Lecture notes: side chains at the interface of a SpoVG minibinder

The surface to be covered belongs to the septation protein SpoVG from Ruminococcus gnavus. It is built mostly from strands, with loops at its edges, and it offers three kinds of chemistry: a greasy patch, a set of lysines, and a cluster of tyrosines. The binder is a minibinder of 73 residues. Both the structures and the verdicts on binding are computed, not measured.

Target sequence: MNQEIRKEIIKDLELPEIVVQSMSLFPVQPKKTVSIVGIATVEVCGLTIKGVTVKQGQDGLFCNLPQYYSEKDGYRDVVRPTSKRIREAISEAVLQEYKVQKNRRWKT

Starting binder sequence: MTYEEIAREAHKLSEEEVQEFFIDMVEEYGIKGDPNLDLDLLTSQNLIELMDQLLDEEQAEEVYERFMELVNQ

Predicted starting complex, target first:
């Protein structure tokens, strides 16, 4: 199978099911340029990914997958999605769950 | 303290050793958050970043000094 046919097959693959198993919420830190406001455990493809963060930045909320610190290279990904489409799907699921959990916390 | 300084020294310890230290620090300094927070679900990097965002400069220096005592045992 040549490289062009393989790329077409990968392009057509269905997104995996993404389940946010748990999430912890943290108060926004308004004096910080970036603040962790949530940390989640996410299930994808029969694996559990710990340490997925929701961060409040200057331009809004975003999601980081877990990283480790390498003295040589700084922060490196522990988990790297194989496509932008999968990365965006994970981020969307996590950010949506954050919004749901945040609304429940303040519903009184 | 910068979390970069801690992260640089953290590679001298296992992930579990670093995680356990920062779980103790989170409990000591009290994190205001989800009442059902399970610290075992957080990575050492998560814990370090939380401490960095929550501690003032004096508290951060205190935690750094205690961390270096652990590293240098």
């Amino acid at each position: 199978m040549n490289q062009e046919i393989r790329k077409e097959i990968i392009k057509d693959l269905e997104l995996p099911e993404i389940v946010v198993q748990s999430m912890s919420l943290f108060p926004v830190q308004p004096k910080k340029t970036v603040s962790i406001v949530g940390i989640a455990t996410v299930e994808v493809c029969g694996l559990t990914i710990k340490g997925v963060t929701v961060k409040q930045g200057q331009d809004g909320l975003f999601c980081n997958l877990p990283q480790y610190y390498s003295e040589k290279d700084g922060y490196r990904d522990v988990v790297r999605p194989t496509s932008k489409r999968i990365r965006e799907a994970i981020s969307e699921a996590v950010l949506q769950e954050y919004k749901v959990q945040k609304n429940r916390r303040w519903k009184t | 303290m910068t979390y970069e300084e801690i992260a640089r020294e953290a590679h001298k310890l296992s992930e579990e050793e670093v995680q356990e230290f920062f779980i103790d620090m989170v409990e000591e300094y009290g994190i205001k958050g989800d009442p059902n927070l399970d610290l075992d679900l957080l990575t050492s990097q998560n814990l370090i970043e939380l401490m960095d965002q929550l501690l003032d400069e004096e508290q951060a220096e205190e935690v750094y000094e205690r961390f270096m005592e652990l590293v240098n045992q």

On the target, Phe26, Ile36 and Ile39 form the greasy patch. Lys50, Gly51 and Lys55 lie on neighboring strand positions, and Tyr68, Tyr69 and Tyr75 make up the tyrosine cluster. The starting binder meets the tyrosines with its first helix, through Tyr3, Ala7 and Arg8. Its third helix crosses the greasy patch with Leu50, flanked by Asn46, Glu49 and Gln53. The loop before that helix adds Asp34, Leu37, Asp40, Leu42 and Thr43. Each candidate below is compared with the reference, meaning the best design so far, which at first is the starting binder.

1. The first candidate combines the substitutions Thr43 to Ser, Glu49 to Val and Leu50 to Phe. Predicted affinity decreases sharply, and the reference stays as it is. In the reference, the binder's Thr43 rests on target Lys50, Glu49 forms a salt bridge with Lys55 and touches Ile36, and Leu50 sits against Phe26, Ile36 and Ile39. The model finds no reliable placement for the new side chains. Valine cannot carry the charge that pairs with Lys55, which may contribute, but the three effects cannot be separated here.

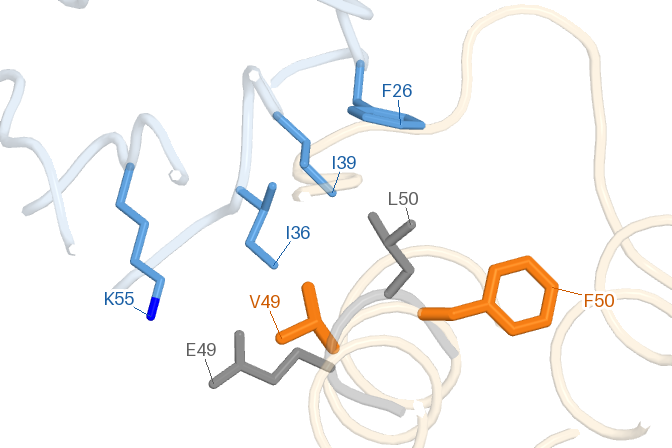
Close-up of Glu49 to Val and Leu50 to Phe, old side chains gray and new ones orange, with target residues Phe26, Ile36, Ile39 and Lys55 in blue; the variant is laid onto the earlier design's pose. Here and below, any dashes link polar atoms that lie close in one sampled model; the text goes by what most predictions agree on, which may be fewer bonds.

2. In the first helix, the substitution is Ala7 to Gly. The predicted effect is neutral, so the reference is kept. Ala7 leans on target Tyr69, whereas Gly7 only grazes Tyr69 and Tyr75. Nearby, the backbone of the binder's Tyr3 gains a hydrogen bond to Tyr75, and Arg8 moves from Glu71 to Tyr69. The small loss at position 7 may be offset by these neighbors.

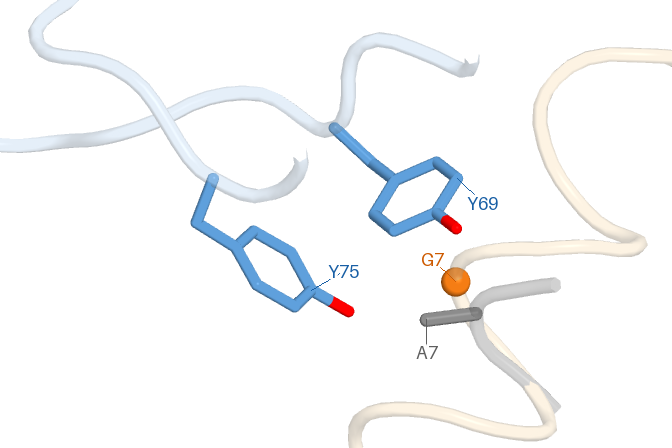
Close-up of Ala7 to Gly, with target residues Tyr69 and Tyr75.

3. Next come Leu37 to Ser in the loop, with Asn46 to Leu and Gln53 to Tyr in the third helix. The predicted effect is strongly negative; the reference does not change. Leu37 had covered target Phe26. The side chains of Asn46 and Gln53 had each made a hydrogen bond to the target's backbone, at Gly51 and Ile36 respectively. No trustworthy pose replaces these contacts. Leucine cannot make a side-chain hydrogen bond, a plausible part of the loss, though the blame cannot be divided among the substitutions.

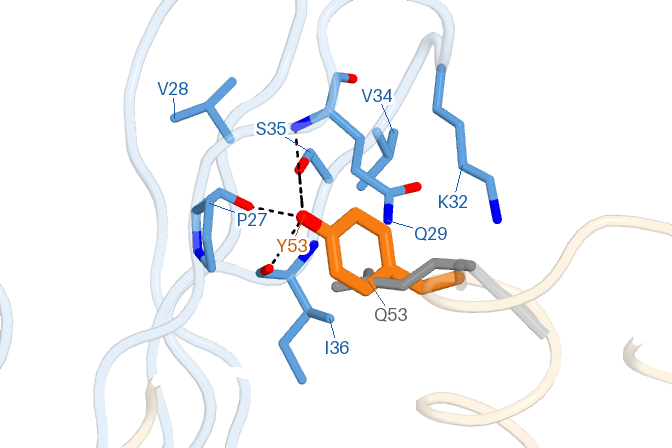
Close-up of Gln53 to Tyr, with target residues Pro27, Val28, Gln29, Lys32, Val34, Ser35 and Ile36.

4. This candidate carries Leu37 to Ala and Asp40 to Glu in the loop, and Leu50 to Arg in the third helix. Predicted affinity decreases by a wide margin, leaving the reference in place. Leu37 and Leu50 both serve the greasy patch, while Asp40 uses its backbone to hydrogen-bond target Lys50. The new side chains cannot be placed with any certainty. A charged arginine is likely a poor match for Phe26, Ile36 and Ile39, but its share of the loss is not isolated.

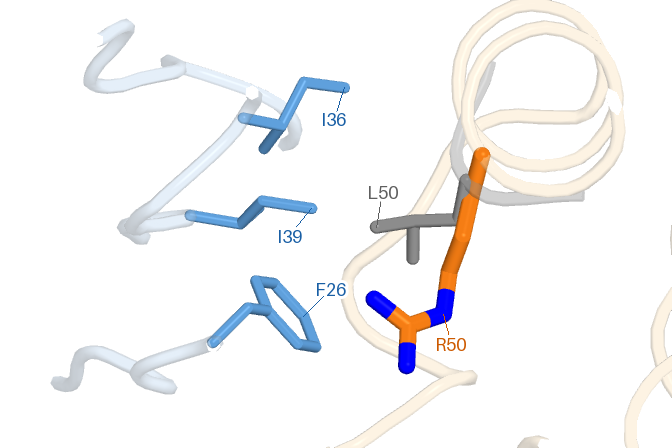
Close-up of Leu50 to Arg, with target residues Phe26, Ile36 and Ile39.

5. A single substitution follows in the third helix, Glu49 to Tyr. Here the predicted effect is again strongly negative, and the reference holds. Glu49 touches target Ile36 and pairs its negative charge with the positive charge of Lys55. Tyrosine is larger and has no such charge, so losing the salt bridge is a likely cause. The new arrangement itself is too uncertain to read.

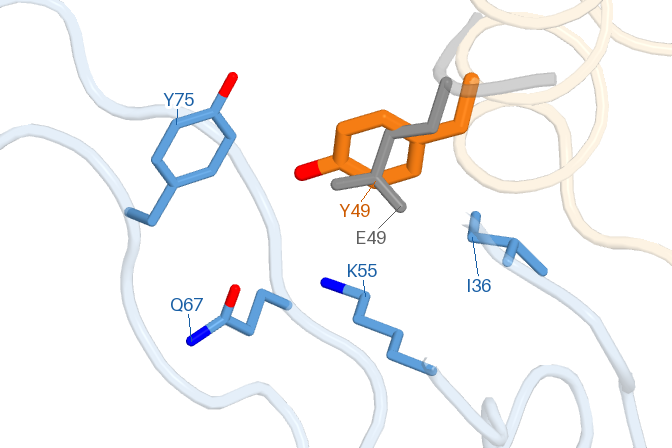
Close-up of Glu49 to Tyr, with target residues Ile36, Lys55, Gln67 and Tyr75.

6. In the loop leading into the third helix, the substitution is Leu42 to Arg. Predicted affinity decreases, so the reference remains. Leu42 rests on target Ile39, while Arg42 finds no lasting contact. The binder's Asp52 gains a salt bridge with target Lys32, but backbone hydrogen bonds from Asp34 to Leu25 and from Asp40 to Lys50 disappear, as does the contact between Asn46 and Gly51. A charged side chain probably suits greasy Ile39 less well than leucine does.

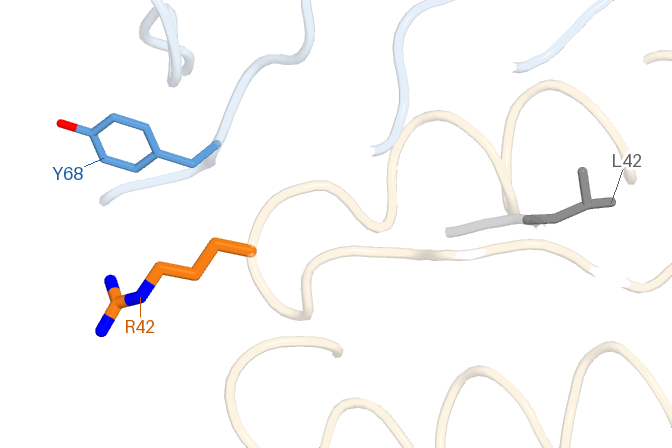
Close-up of Leu42 to Arg, with target residue Tyr68; the old binder is laid onto the new pose.

7. Three substitutions arrive together: Tyr3 to Asn and Glu4 to Gln in the first helix, and Asp34 to Ile in the loop. The predicted effect is close to nil, and the reference is retained. Asn3 only skims target Tyr75, where Tyr3 had settled against it, but Gln4 now lies on Tyr69. Ile34 gives up the contact with Ser24 and the backbone hydrogen bond with Leu25, and covers Phe26 instead. The binder's Pro35 also reaches Arg105. Gains and losses may balance, though the individual effects remain unknown.

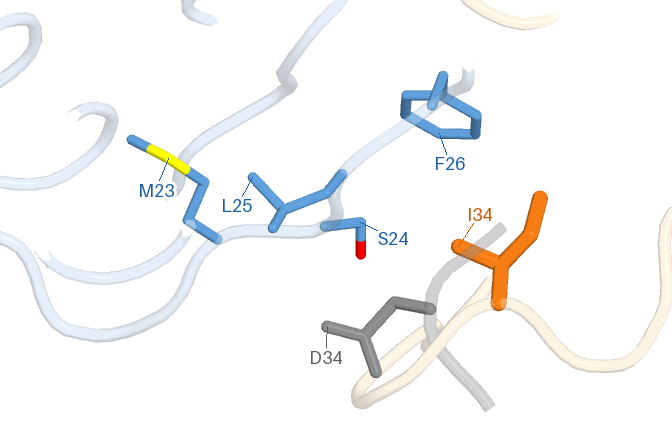
Close-up of Asp34 to Ile, with target residues Met23, Ser24, Leu25 and Phe26.

8. Leu50 to Phe, seen earlier in company, is now tested alone. Predicted affinity decreases, and the reference stands. Leu50 spans target Phe26, Ile36 and Ile39, but Phe50 keeps only Phe26. Asn46 also loses its contact with Ile39, while Gln45 gains one with Gln67. Both side chains are greasy, so the difference more likely lies in size and shape: the bulkier ring seems to cover this patch less completely.

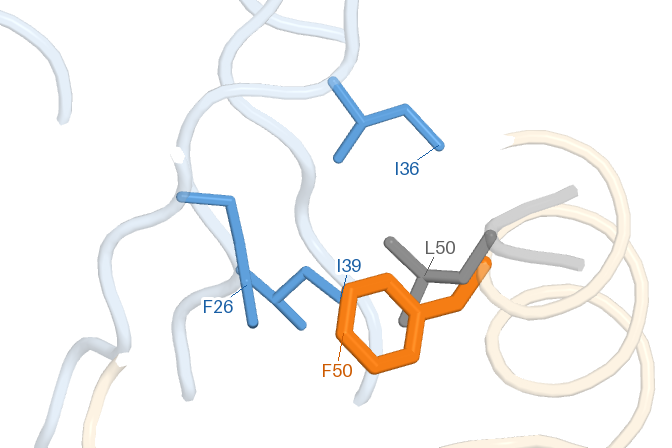
Close-up of Leu50 to Phe, with target residues Phe26, Ile36 and Ile39.

9. The loop position Leu42 returns, this time as Leu42 to His. The predicted effect is negative; the reference is unchanged. His42 still rests on target Ile39, so the loss does not come from losing that partner. Instead, the backbone hydrogen bonds from Asp34 to Leu25 and from Asp40 to Lys50 vanish, and Leu50 lets go of Ile39. Leu41 gains contact with Thr41 of the target. Histidine's greater polarity may fit this greasy spot less well.

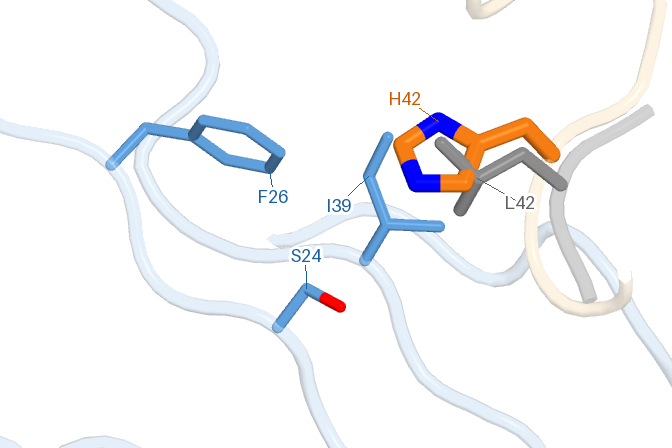
Close-up of Leu42 to His, with target residues Ser24, Phe26 and Ile39.

10. Gln53 to Asn is a modest substitution in the third helix, shortening the side chain but keeping its amide. Even so, predicted affinity decreases, and the reference is kept. Gln53 touches target Gln29 and Ile36 and hydrogen-bonds the backbone of Ile36. Asn53 bonds to the backbone of Val34 instead, touching Ser35 and Ile36 but not Gln29. Arg8 gains Tyr69, while Leu50 loses Ile39. The shorter reach is a likely reason.

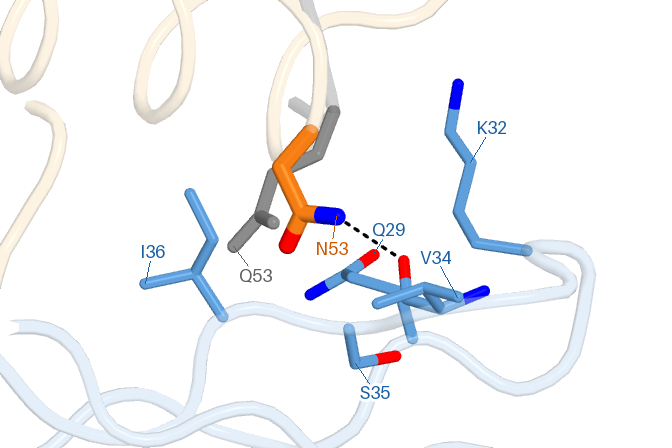
Close-up of Gln53 to Asn, with target residues Gln29, Lys32, Val34, Ser35 and Ile36.

11. This candidate joins Ile31 to Asp in the loop with Asn46 to Tyr and Glu49 to Leu in the third helix. The predicted effect is strongly negative, so the reference carries on. Ile31 had no stable contact to lose. Asn46 had touched target Ile39 and Gly51 and hydrogen-bonded the backbone of Gly51, while Glu49 had its salt bridge with Lys55. The model offers no dependable view of the replacements. Leucine's lack of charge opposite Lys55 may matter, but the combination hides each contribution.

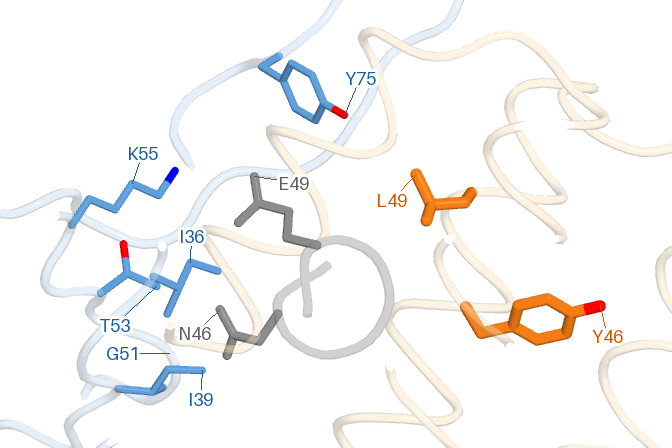
Close-up of Asn46 to Tyr and Glu49 to Leu, with target residues Ile36, Ile39, Gly51, Thr53, Lys55 and Tyr75; the variant is laid onto the earlier design's pose.

12. At the end of the loop, the substitution is Thr43 to Leu. Predicted affinity decreases, and the reference does not move. Locally the contact grows: Leu43 touches target Lys50 and Gly51, where Thr43 touched only Lys50. Leu37 also gains Ser24, and Gln45 gains Tyr68. Yet Asp34 loses its contact with Ser24 and its backbone hydrogen bond with Leu25, and Leu50 loses Ile36. The larger side chain may disturb its surroundings more than it helps.

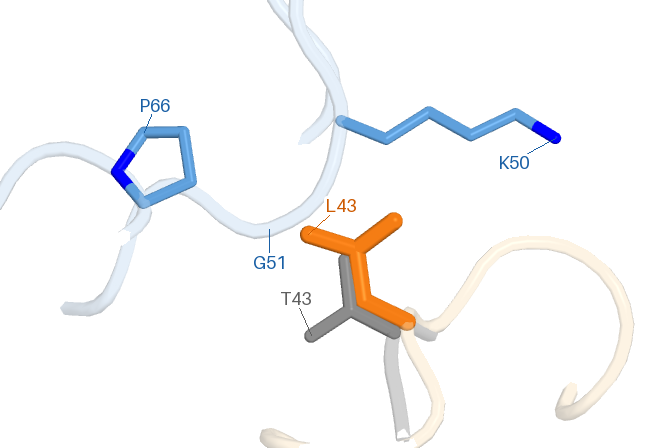
Close-up of Thr43 to Leu, with target residues Lys50, Gly51 and Pro66.

13. Leu42 is substituted once more, now Leu42 to Gly. The predicted effect is negative, and the reference remains. With no side chain, Gly42 merely brushes target Lys50 and leaves Ile39, although the binder's Leu41 moves onto Ile39. Asp40 exchanges its backbone hydrogen bond to Lys50 for a salt bridge with it, and the backbone of Asp38 bonds to Ser24. Asp34 loses both Ser24 and its backbone bond with Leu25. Lost greasy bulk is the simplest explanation.

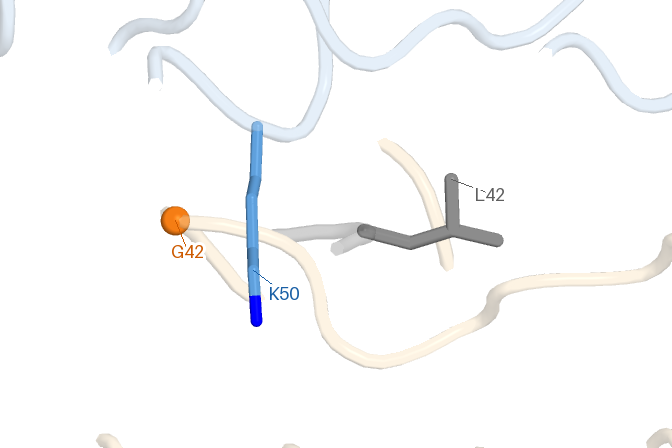
Close-up of Leu42 to Gly, with target residue Lys50; the old binder is laid onto the new pose.

14. In the loop, the binder's own Lys32 is the site, with the substitution Lys32 to Gln. Predicted affinity increases, and this candidate becomes the new reference, carrying Gln32 forward. Lys32 only grazes target Phe26 and Pro27, and Gln32 has no stable contact at all. Elsewhere, Tyr3 settles on Tyr69, and the side chain of Gln45 hydrogen-bonds the backbone of Gln67. Removing a positive charge beside a greasy residue may help, but the contacts do not directly explain the gain.

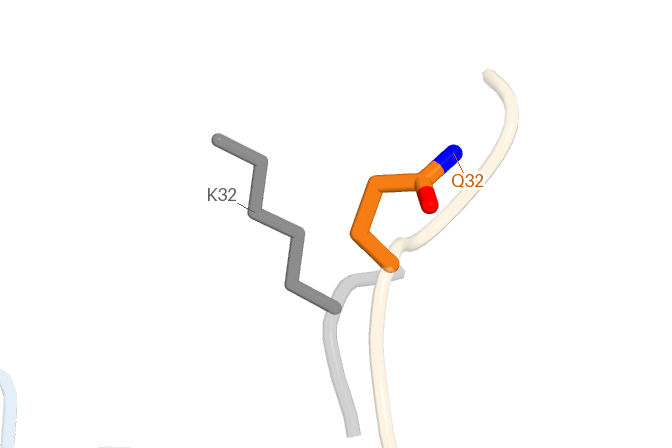
Close-up of Lys32 to Gln; no target residue is close enough to be drawn.

15. Against this updated reference, the third helix receives Asn46 to Asp. Predicted affinity decreases greatly, so the reference with Gln32 stays. Asp46 leaves target Ile39 and Gly51, touches Ile36 and forms a salt bridge with Lys55. The whole binder shifts: Tyr3 loses Tyr69 and Tyr75, Glu4 loses Tyr69, and Glu15 now meets both tyrosines. The added negative charge is probably drawn to Lys55, at the expense of the earlier fit.

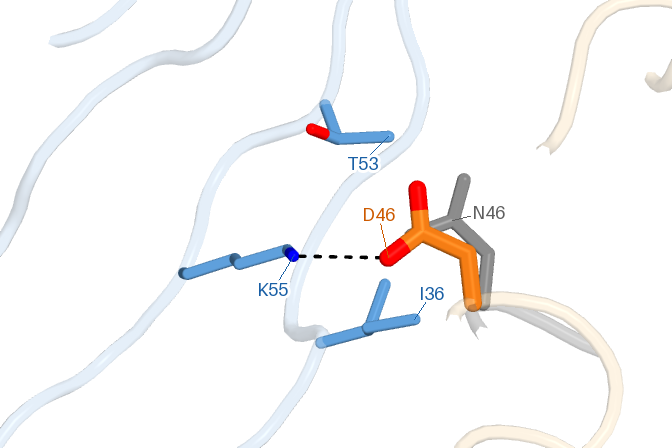
Close-up of Asn46 to Asp, with target residues Ile36, Thr53 and Lys55; the old binder is laid onto the new pose.

16. This candidate combines Asp34 to Thr and Leu39 to Val in the loop with Leu54 to Tyr in the third helix. Predicted affinity increases, and all three substitutions join Gln32 in the reference. Thr34 keeps a hydrogen bond with target Leu25, now between backbones, adds a backbone bond to Ser24, and touches Arg105. Position 39 has no stable contact before or after. Tyr54 rests on Gln29, which Leu54 only grazed; its larger side chain may explain that contact. Pro35 and Leu41 gain backbone hydrogen bonds with Ser24 and Gly51, and Gln53 touches Ser35. The separate contributions are not known.

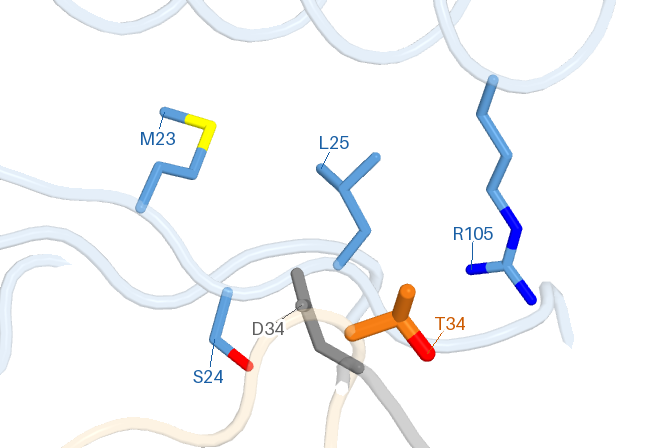
Close-up of Asp34 to Thr, with target residues Met23, Ser24, Leu25 and Arg105.

The best design overall therefore carries Lys32 to Gln, Asp34 to Thr, Leu39 to Val and Leu54 to Tyr. Its predicted affinity is far higher than that of the starting binder, and its interface is modelled with confidence.

Final binder sequence: MTYEEIAREAHKLSEEEVQEFFIDMVEEYGIQGTPNLDVDLLTSQNLIELMDQYLDEEQAEEVYERFMELVNQ

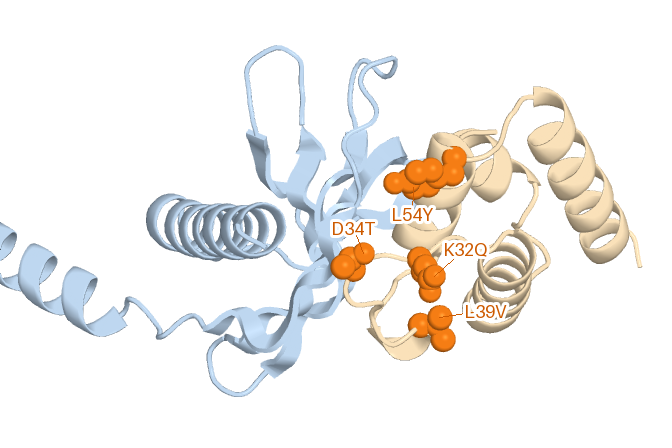
The whole final complex, target pale blue and binder pale orange, with the side chains that differ from the start shown as orange spheres.

What does this target want from a binder? The predictions favor a third helix that keeps leucine at position 50 against Phe26, Ile36 and Ile39; phenylalanine alone is worse there, and arginine appears only in a failing combination. They favor a negative charge at position 49 to pair with Lys55: tyrosine alone is much worse, and valine and leucine fare badly in company. At position 46 they favor the neutral, polar asparagine. Aspartate alone is much worse, while leucine and tyrosine were tried only within poor combinations. At position 53, glutamine's length and its amide both seem useful, since asparagine falls short.

In the loop, position 42 wants greasy bulk for Ile39, as arginine, histidine and glycine all lower predicted affinity. Threonine at 43 is preferred over the larger leucine. Position 34 looks more flexible, and its backbone bonding to Ser24 and Leu25 accompanies the best prediction, though threonine's own part is untested. At position 32, the predictions favor neutral glutamine over lysine.

The first helix, facing the tyrosines, appears more forgiving: Ala7 to Gly changes little, and so does the group containing Tyr3 to Asn. The main things to avoid are charge against the greasy patch, loss of the charge facing Lys55, and a larger side chain judged only by the contacts it gains locally.